Client: Which surface does this nanobody cover on its target, proteasome subunit beta from Pucciniales?

Target: MEHDLDINRLKSGELNLGTSIMAVAFEGGVVIGADSRTTSGSYIANRVTDKLTHIHDRVYCCRSGSAADTQAVADYVHLYCQMYTAQHGHAPSVHTVGTIFEQICYSNKDNLSAGIIVAGWDAQTKKGSVYNIPLGGGLFQQPWAIGGSGSTYIYGYCDSNYRAGWTKEETVGFVKNALALAMSRDGSSGGTIRMAIITEDKVERVFIPGNQLPVFWEA

Starting nanobody: QVQLVESGGGLVQAGGSLRLSCAASGRITRFDIMGWYRQAPGKQRELVAAITSRGTTLYGDFVKGRFTISRGNAKNTVYLQMNSLSVEDTAVYYCAAIVSERVDEYTYDDEDKTYWGQGTQVTVSS

Predicted structure:
């Protein structure tokens, strides 16, 4: 197949997120997290990239694929949310944000390769929500979602370990362990873990340097 | 502190044109979004047009191709070209500028901060 992923087809200077991303809903909100590595071809362009993109005060996304392309989509969605808030007096729901992302990705699917996870707190339902917009299209509400190249290494881990009803602390631990595992196996993922914990009253950011990541190995 | 100064408002006949300008000054040297909102008496404030630092634009539904937003050569200046004006466009037009700022360096929390101008009156006579 002439369209197999080939790192040499990415032009010099074009940044690839090459990412491990995930989000998990819990009783009081969501945790969204990502690794920090970006590449240009085989070259690691940034080891500390912030892949968590602010959309509005209680909604973030994380993005996989082309850094420039997915940033352009996120810019538009951020702008739309500002218009929505000014007009309606309240911010759009997580579902509405997800719908806008999905519409843009679908309308541009021939020229845009993007996997997006949207996570946030909905004042209307008083719940955290996770929406997955996978590379092939669609908009799926899920209790958790994973994406990017590193996700292939953690499907089994997430399926086996996820439990409904987790506390904030348990959820953060789950996201940290899952991302660290993906980063240990996926050459396109690495660096640090960044998370945002999104609840009704605040957004807390968490940064875990590479030397403080859980270590996975077999004796 | 940040100040947004609008200019270019005034009285114009229906079918006419106006160009609004907004310049930002103060400690913030660049904004992620700049744009225009309007509010007529007794109505809700609504977006007219906005533009990001990368050039992405968004227009309110009522614009219907009549208005064009652009950035000036200086990064903190935005223009709104308004053509084919009707009496329904009569409102106070406010410049707005938005930057996502880190609220607390320790927690790395981000927050959108919006700065508003004083507004400039646009009146369209029939």
């Amino acid at each position: 197949m002439e369209h197999d992923l080939d790192i040499n087809r990415l032009k010099s200077g074009e940044l690839n997120l090459g990412t491990s991303i995930m989000a998990v809903a819990f009783e009081g909100g969501v945790v969204i997290g990502a690794d920090s590595r970006t590449t240009s071809g085989s070259y690691i362009a940034n080891r500390v990239t912030d892949k968590l993109t602010h959309i509005h005060d209680r909604v973030y996304c994380c993005r996989s694929g082309s850094a420039a392309d997915t940033q352009a989509v996120a810019d538009y969605v951020h702008l739309y949310c500002q218009m929505y808030t000014a007009q309606h007096g309240h911010a759009p729901s997580v579902h509405t944000v997800g719908t806008i992302f999905e519409q843009i990705c679908y309308s541009n699917k021939d020229n845009l390769s993007a996997g997006i996870i949207v996570a946030g707190w909905d004042a209307q339902t008083k719940k955290g929500s996770v929406y997955n917009i996978p590379l092939g299209g669609g908009l799926f509400q899920q209790p958790w979602a994973i994406g990017g190249s590193g996700s292939t290494y953690i499907y089994g881990y997430c399926d086996s370990n996820y439990r409904a009803g987790w506390t904030k602390e348990e959820t953060v631990g789950f996201v940290k362990n899952a991302l660290a595992l993906a980063m240990s196996r996926d050459g396109s993922s690495g660096g640090t873990i960044r998370m945002a914990i999104i609840t009704e009253d605040k957004v807390e950011r968490v940064f875990i340097p590479g030397n403080q990541l859980p270590v996975f190995w077999e004796a | 502190q940040v100040q947004l100064v609008e200019s270019g408002g005034g009285l114009v006949q229906a079918g006419g044109s106006l160009r609004l300008s907004c310049a930002a000054s103060g400690r913030i040297t660049r904004f992620d979004i700049m744009g225009w909102y309007r509010q007529a008496p007794g109505k809700q404030r609504e977006l007219v047009a906005a533009i990001t630092s990368r050039g992405t634009t968004l227009y309110g539904d009522f614009v219907k191709g009549r208005f064009t937003i652009s950035r000036g050569n200086a990064k903190n200046t935005v223009y709104l070209q308004m053509n084919s004006l009707s009496v329904e466009d009569t409102a106070v037009y406010y410049c707005a500028a938005i930057v996502s700022e880190r609220v607390d360096e320790y927690t790395y929390d981000d927050e959108d901060k919006t700065y508003w101008g004083q507004g400039t009156q646009v009146t369209v006579s029939s």

Consultant: Mainly one helix face, from target Gln71 to Ala86, with a hydrophobic patch of Tyr76, Leu79, Tyr80 and Met83. CDR3 also reaches the target strands around His54 and Val203. Numbering is sequential along each chain. All structures and binding outcomes here are computed predictions, not measurements.

Client: What does Tyr108Phe/Asp109Tyr do to binding?

Consultant: Nothing much, by prediction. In CDR3, either ring at 108 only grazes target Arg205, and Tyr109 rests against target Val203 as the aspartate does. The starting sequence remains our working design.

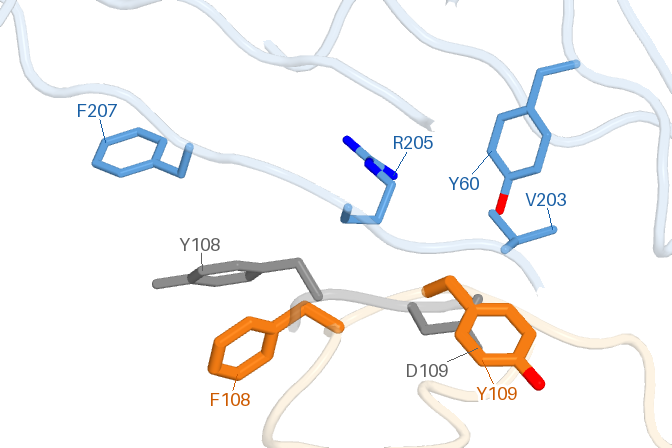
Tyr108Phe/Asp109Tyr, with old side chains gray, new ones orange, and target Tyr60, Val203, Arg205 and Phe207 blue. The close-ups each come from a single predicted structure, whose polar contacts are dashed; the description keeps to bonds found in a majority of the models.

Client: Does Ile98Leu/Asp112Ser enhance affinity over the working design?

Consultant: No, predicted affinity is diminished. In CDR3, Ile98 lies against target Gln82, and Asp112 hydrogen-bonds to target His54, His78 and Gln82. The shorter serine may not reach those partners, though the mutant cannot be placed reliably.

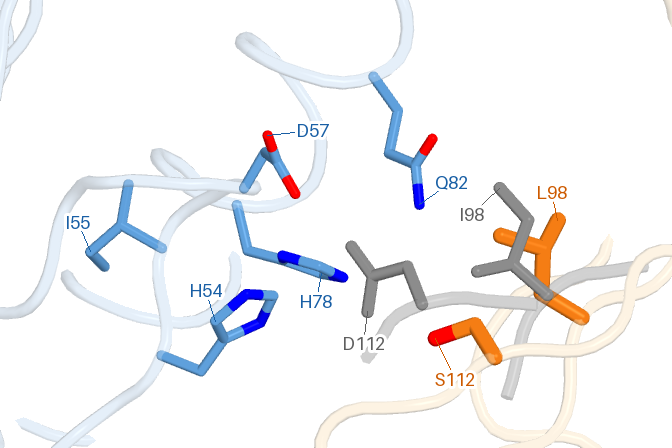
Ile98Leu/Asp112Ser with target His54, Asp57, His78 and Gln82.

Client: Is Ile33Leu/Tyr108Asp a stronger binder?

Consultant: No, it is predicted to be much weaker. Ile33 in CDR1 sits on target His78 and Leu79, while Tyr108 hardly meets the target. Altered branching at 33 could spoil the fit, but the new contacts are uncertain and either mutation could be responsible.

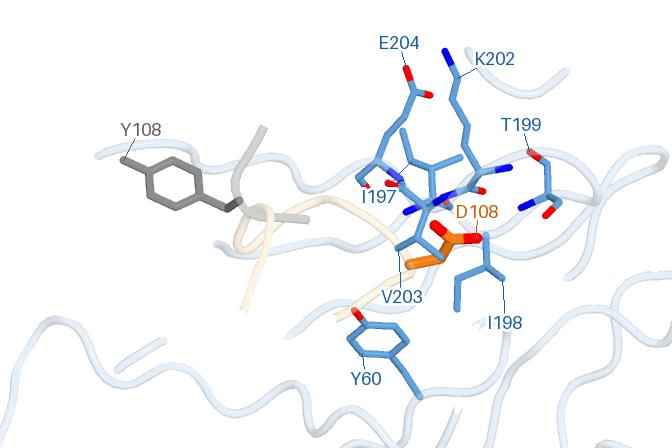
Tyr108Asp, overlaid on the working design's pose, with target Tyr60, Lys202, Val203 and Glu204.

Client: Say we introduce Arg54Gly/Arg102Tyr. Gain, loss or no real change?

Consultant: A large predicted loss. Arg54 in CDR2 contacts target Gln71 and forms a salt bridge with Asp75, which glycine cannot do. Arg102 in CDR3 only brushes target Asp50, so I suspect position 54, without a dependable mutant structure to confirm it.

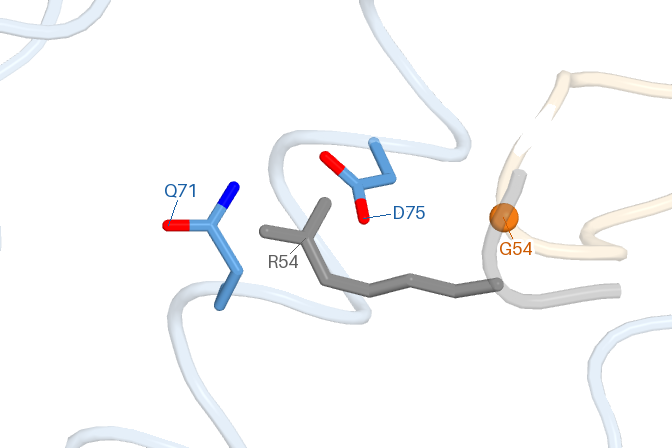
Arg54Gly with target Gln71 and Asp75.

Client: Would Ile33Arg/Leu58Asn bind better or worse than the working design?

Consultant: Far worse, as modelled. Leu58 in CDR2 covers target Tyr76, Leu79, Tyr80 and Met83, and binder Ile33 shares Leu79. The mutant's placement is unclear, but charged and polar groups probably make poor partners for this oily patch.

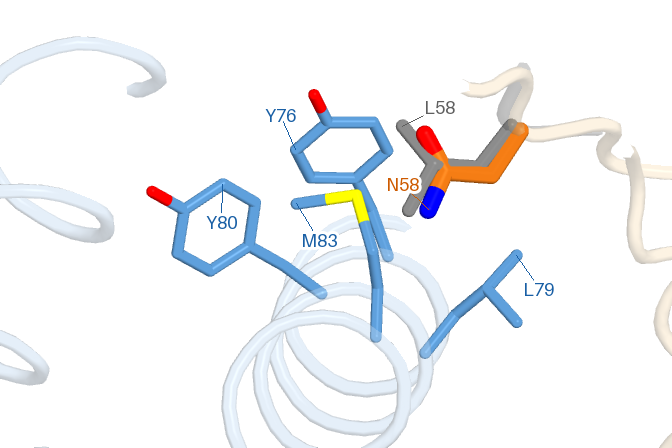
Leu58Asn, overlaid on the working design's pose, with target Tyr76, Leu79, Tyr80 and Met83.

Client: How would you sum up the effect of Ala50Tyr/Thr52Tyr?

Consultant: A steep predicted decline. In CDR2, Ala50 sits against target Leu79, and Thr52 skims target Asp75 and Leu79. Two aromatic rings may not fit so near the helix, although no trustworthy structure shows where they go.

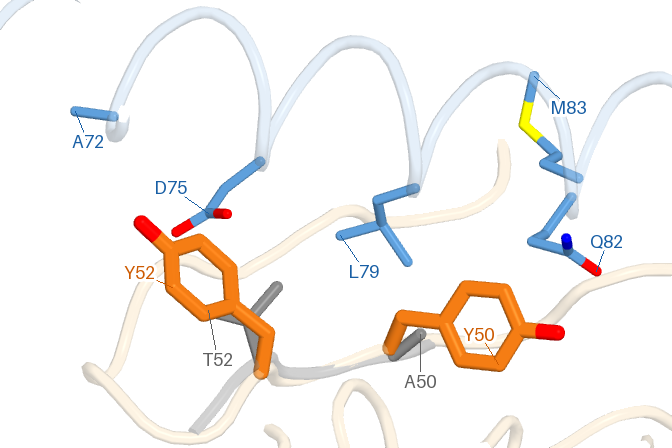
Ala50Tyr/Thr52Tyr, overlaid on the working design's pose, with target Asp75, Leu79 and Met83.

Client: Does Thr52Ser/Arg54Thr show enhanced affinity?

Consultant: No, it is computed to be diminished. Serine removes just a methyl from a marginal contact, whereas threonine at 54 lacks the charge and reach to pair with target Asp75. That salt bridge is the likelier cost, though the new geometry is unresolved.

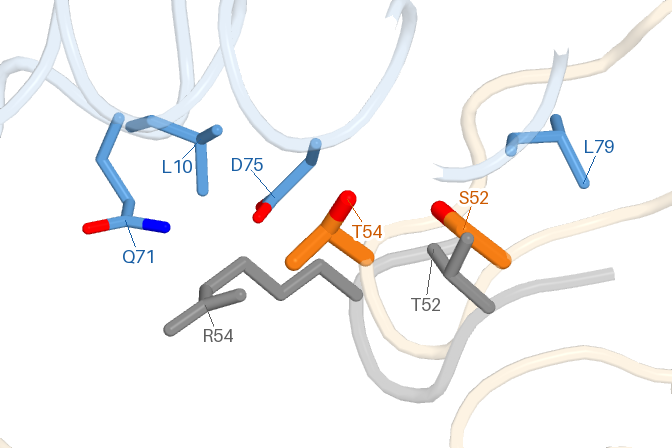
Thr52Ser/Arg54Thr with target Gln71, Asp75 and Leu79.

Client: Is the Arg54Leu/Leu58Asp mutant stronger?

Consultant: No, it is expected to be far weaker. It puts a hydrocarbon where the binder meets target Asp75, and a carboxylate where it meets the hydrophobic patch. Burying an unpaired charge is costly, but with no reliable pose this is inference from chemistry.

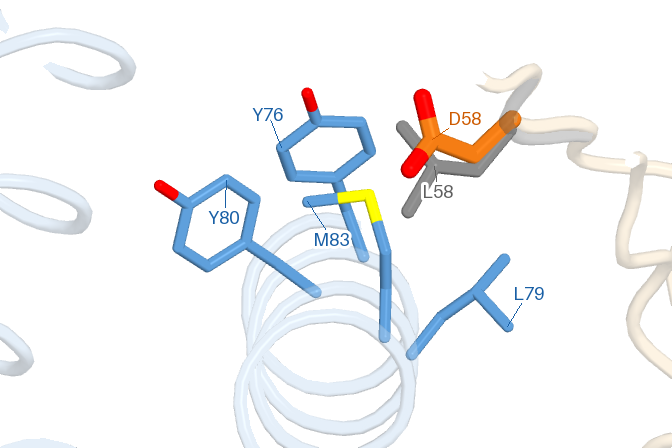
Leu58Asp, overlaid on the working design's pose, with target Tyr76, Leu79, Tyr80 and Met83.

Client: Suppose we make Ala50Met/Asp112Gly. Gain, loss or neither?

Consultant: A heavy loss, by prediction. Methionine may crowd target Leu79 where alanine fits, and glycine has no side chain to bond with target His54, His78 and Gln82. The mutant's arrangement is uncertain, and the two effects cannot be separated.

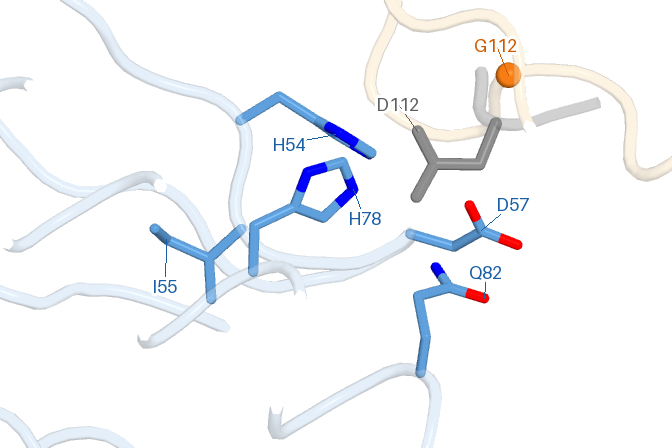
Asp112Gly, overlaid on the working design's pose, with target His54, His78 and Gln82.

Client: Would Thr56Ile/Leu58Met bind better or worse?

Consultant: Worse, the prediction says. Thr56 in CDR2 touches target Tyr76, next to binder Leu58. Both replacements are hydrophobic, so shape may matter: flexible methionine might fill the patch less well than branched leucine. Their contacts cannot be assigned with confidence.

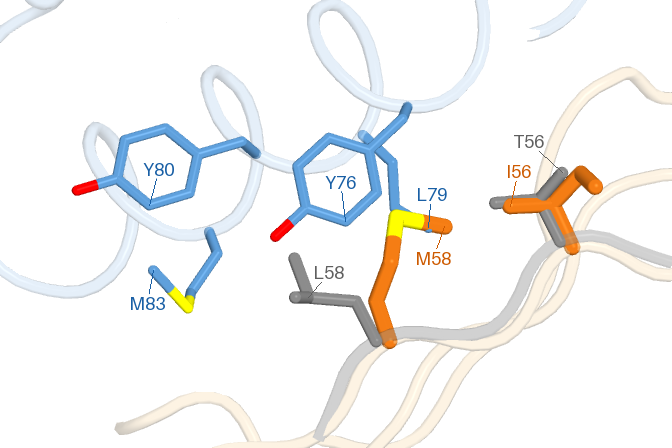
Thr56Ile/Leu58Met, overlaid on the working design's pose, with target Tyr76, Leu79, Tyr80 and Met83.

Client: Briefly, what is the consequence of Thr56Tyr/Leu58Glu?

Consultant: A predicted decline. Tyrosine adds bulk beside target Tyr76, and glutamate brings charge to the nonpolar surface that leucine covers. The binding mode is unsettled, but the result fits a preference for leucine at 58.

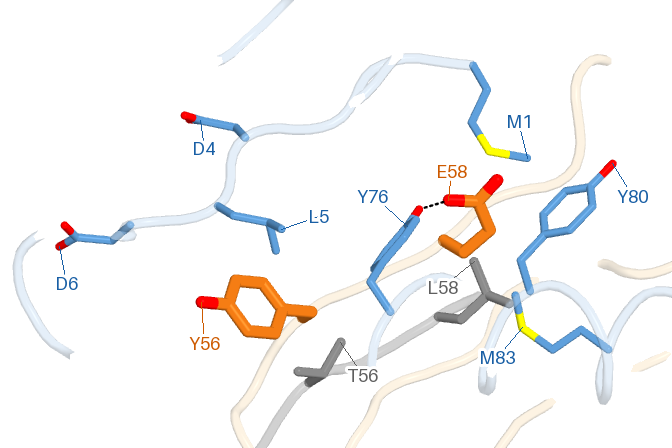
Thr56Tyr/Leu58Glu with target Leu5, Tyr76, Tyr80 and Met83.

Client: Does Asp110Ile/Glu111Lys enhance affinity?

Consultant: Yes, predicted affinity is greatly enhanced. In CDR3, position 110 trades a salt bridge with target Arg205 for packing against His54. Glu111 scarcely reaches target Asp57, whereas Lys111 lies against it, albeit near the like charge of target Arg58. Binder Tyr37 and Ala50 also gain contact with target Met83, and binder Asp112 now packs against Gln82.

Shedding negative charge near Asp57 plausibly helps, as may the new packing, but neither mutation is isolated. Both are carried into the working design.

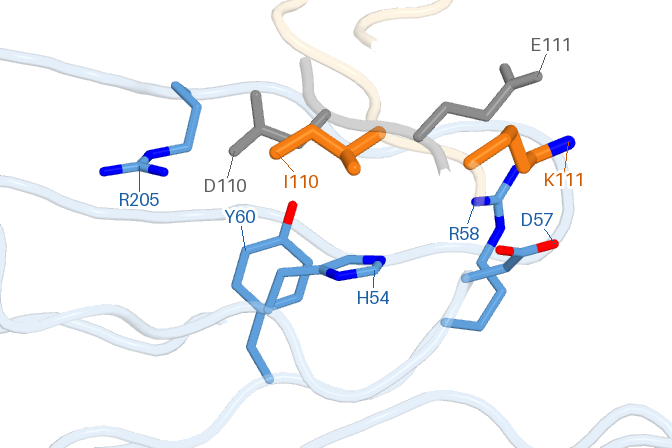
Asp110Ile/Glu111Lys with target His54, Asp57, Arg58 and Arg205.

Client: Is Ala50Val/Lys111Tyr stronger than that design?

Consultant: No, it is modelled as much weaker. Ala50 now meets target Leu79 and Met83, where even valine may be too large. Tyrosine at 111 also removes the positive charge beside target Asp57. Both explanations are tentative, since the mutant has no well-defined pose.

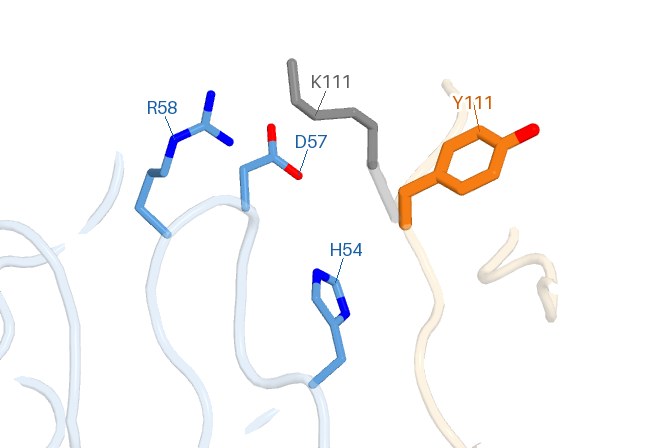
Lys111Tyr with target His54, Asp57 and Arg58.

Client: Say we put in Ile33Phe/Asp109Tyr. Gain, loss or little change?

Consultant: A large computed loss. In the working design, Asp109 forms a salt bridge with target Arg58, touches Lys202 and Val203, and hydrogen-bonds to the Val203 backbone. Tyrosine keeps only the Val203 packing. Phe33 retains isoleucine's target partners, His78, Leu79 and Gln82, yet binder Leu58 loses Tyr80 and Met83, perhaps because the larger ring shifts the binder.

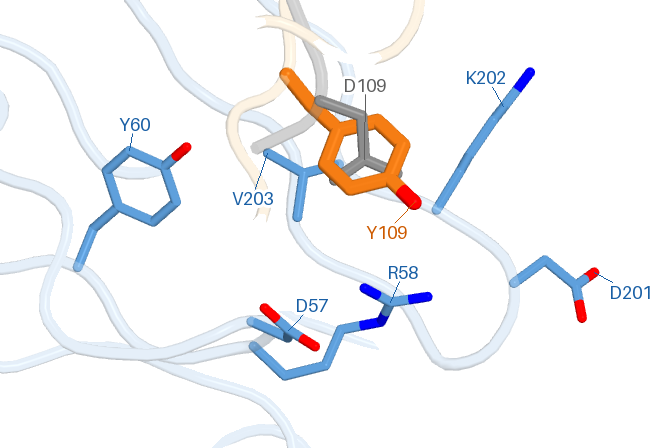
Asp109Tyr with target Arg58, Lys202 and Val203.

Client: Would Thr57Phe/Asp109Phe bind better or worse?

Consultant: Worse, as predicted. Thr57 in CDR2 grazes target Tyr76 and Leu79, while Phe57 meets target Asp4. Phe109 keeps only target Val203, and binder Lys111 leaves Asp57 and Arg58. A ring at 109 seems tolerated in the starting design, probably because the aspartate there has no such polar bonds to lose.

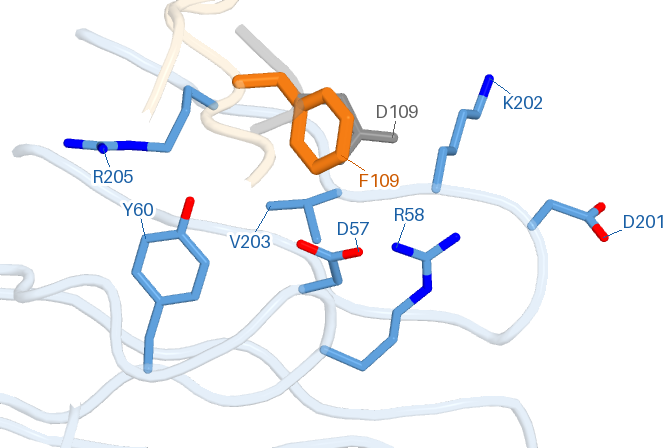
Asp109Phe with target Asp57, Arg58, Lys202 and Val203.

Client: What is the short verdict on Thr56Ile/Ile98Val?

Consultant: A large predicted improvement. Where Thr56 touches only target Tyr76, Ile56 also reaches Leu5, Ala72 and Asp75. Val98 keeps the contact with target Gln82, while binder Tyr37 and Ala50 let go of Met83.

Broader packing at 56 is the likeliest reason, though valine may contribute. If so, the weaker Thr56Ile/Leu58Met prediction may reflect its methionine or its different CDR3. Both new mutations join the working design.

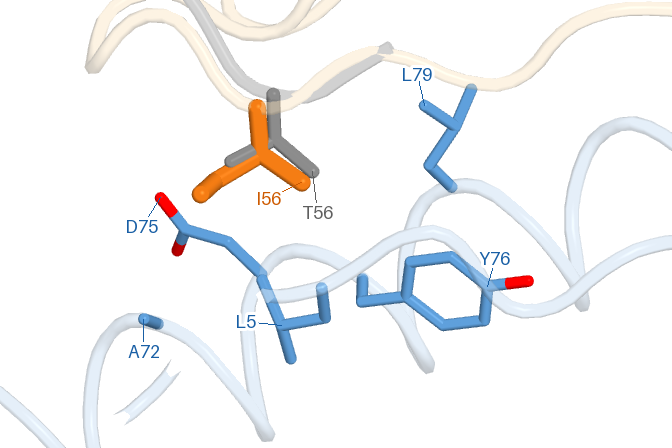
Thr56Ile with target Leu5, Ala72, Asp75 and Tyr76.

Client: Does Thr107Glu/Asp112Ser show enhanced affinity?

Consultant: No, predicted affinity is sharply diminished. Thr107 in CDR3 rests on target Glu204 and pairs backbone to backbone with Arg205, so glutamate could face repulsion. Serine at 112 may lose the hydrogen bonds to target His78 and Gln82. The mutant's contacts are too uncertain to check either idea.

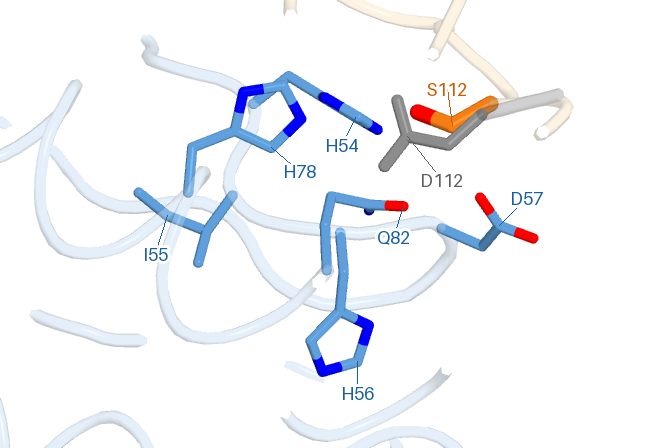
Asp112Ser, overlaid on the working design's pose, with target Asp57, His78 and Gln82.

Client: Which design ranks highest overall?

Consultant: The one carrying Thr56Ile/Ile98Val/Asp110Ile/Glu111Lys. It is predicted to bind far better than the start, with a confidently modelled interface.

Its sequence: QVQLVESGGGLVQAGGSLRLSCAASGRITRFDIMGWYRQAPGKQRELVAAITSRGITLYGDFVKGRFTISRGNAKNTVYLQMNSLSVEDTAVYYCAAVVSERVDEYTYDIKDKTYWGQGTQVTVSS

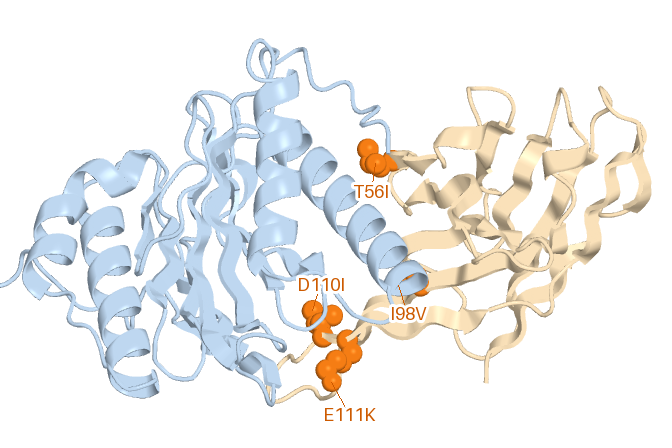
The whole final complex, target pale blue and binder pale orange, with the side chains of Thr56Ile/Ile98Val/Asp110Ile/Glu111Lys as orange spheres.

Client: What does this target want from a binder?

Consultant: The predictions favor aliphatic side chains along its helix: binder Ile33, Ile56, Leu58 and Val98, with a small Ala50 and support from framework Tyr37 and Leu47. Around them they favor polar anchors, Arg54 for target Asp75 and Asp112 for target His78 and Gln82.

In CDR3, they favor Thr107 and Asp109 pairing with the target strand at Arg205 and Val203, with Asp109 also bridging to target Arg58. Next come a hydrophobic residue at 110 against target His54 and a positive one at 111 beside target Asp57.

They disfavor extra bulk at 33 and 50, polar or charged residues at 58, and giving up Arg54, Asp112 or a well-bonded Asp109. Since every mutant changes two positions, each single-position preference remains an inference.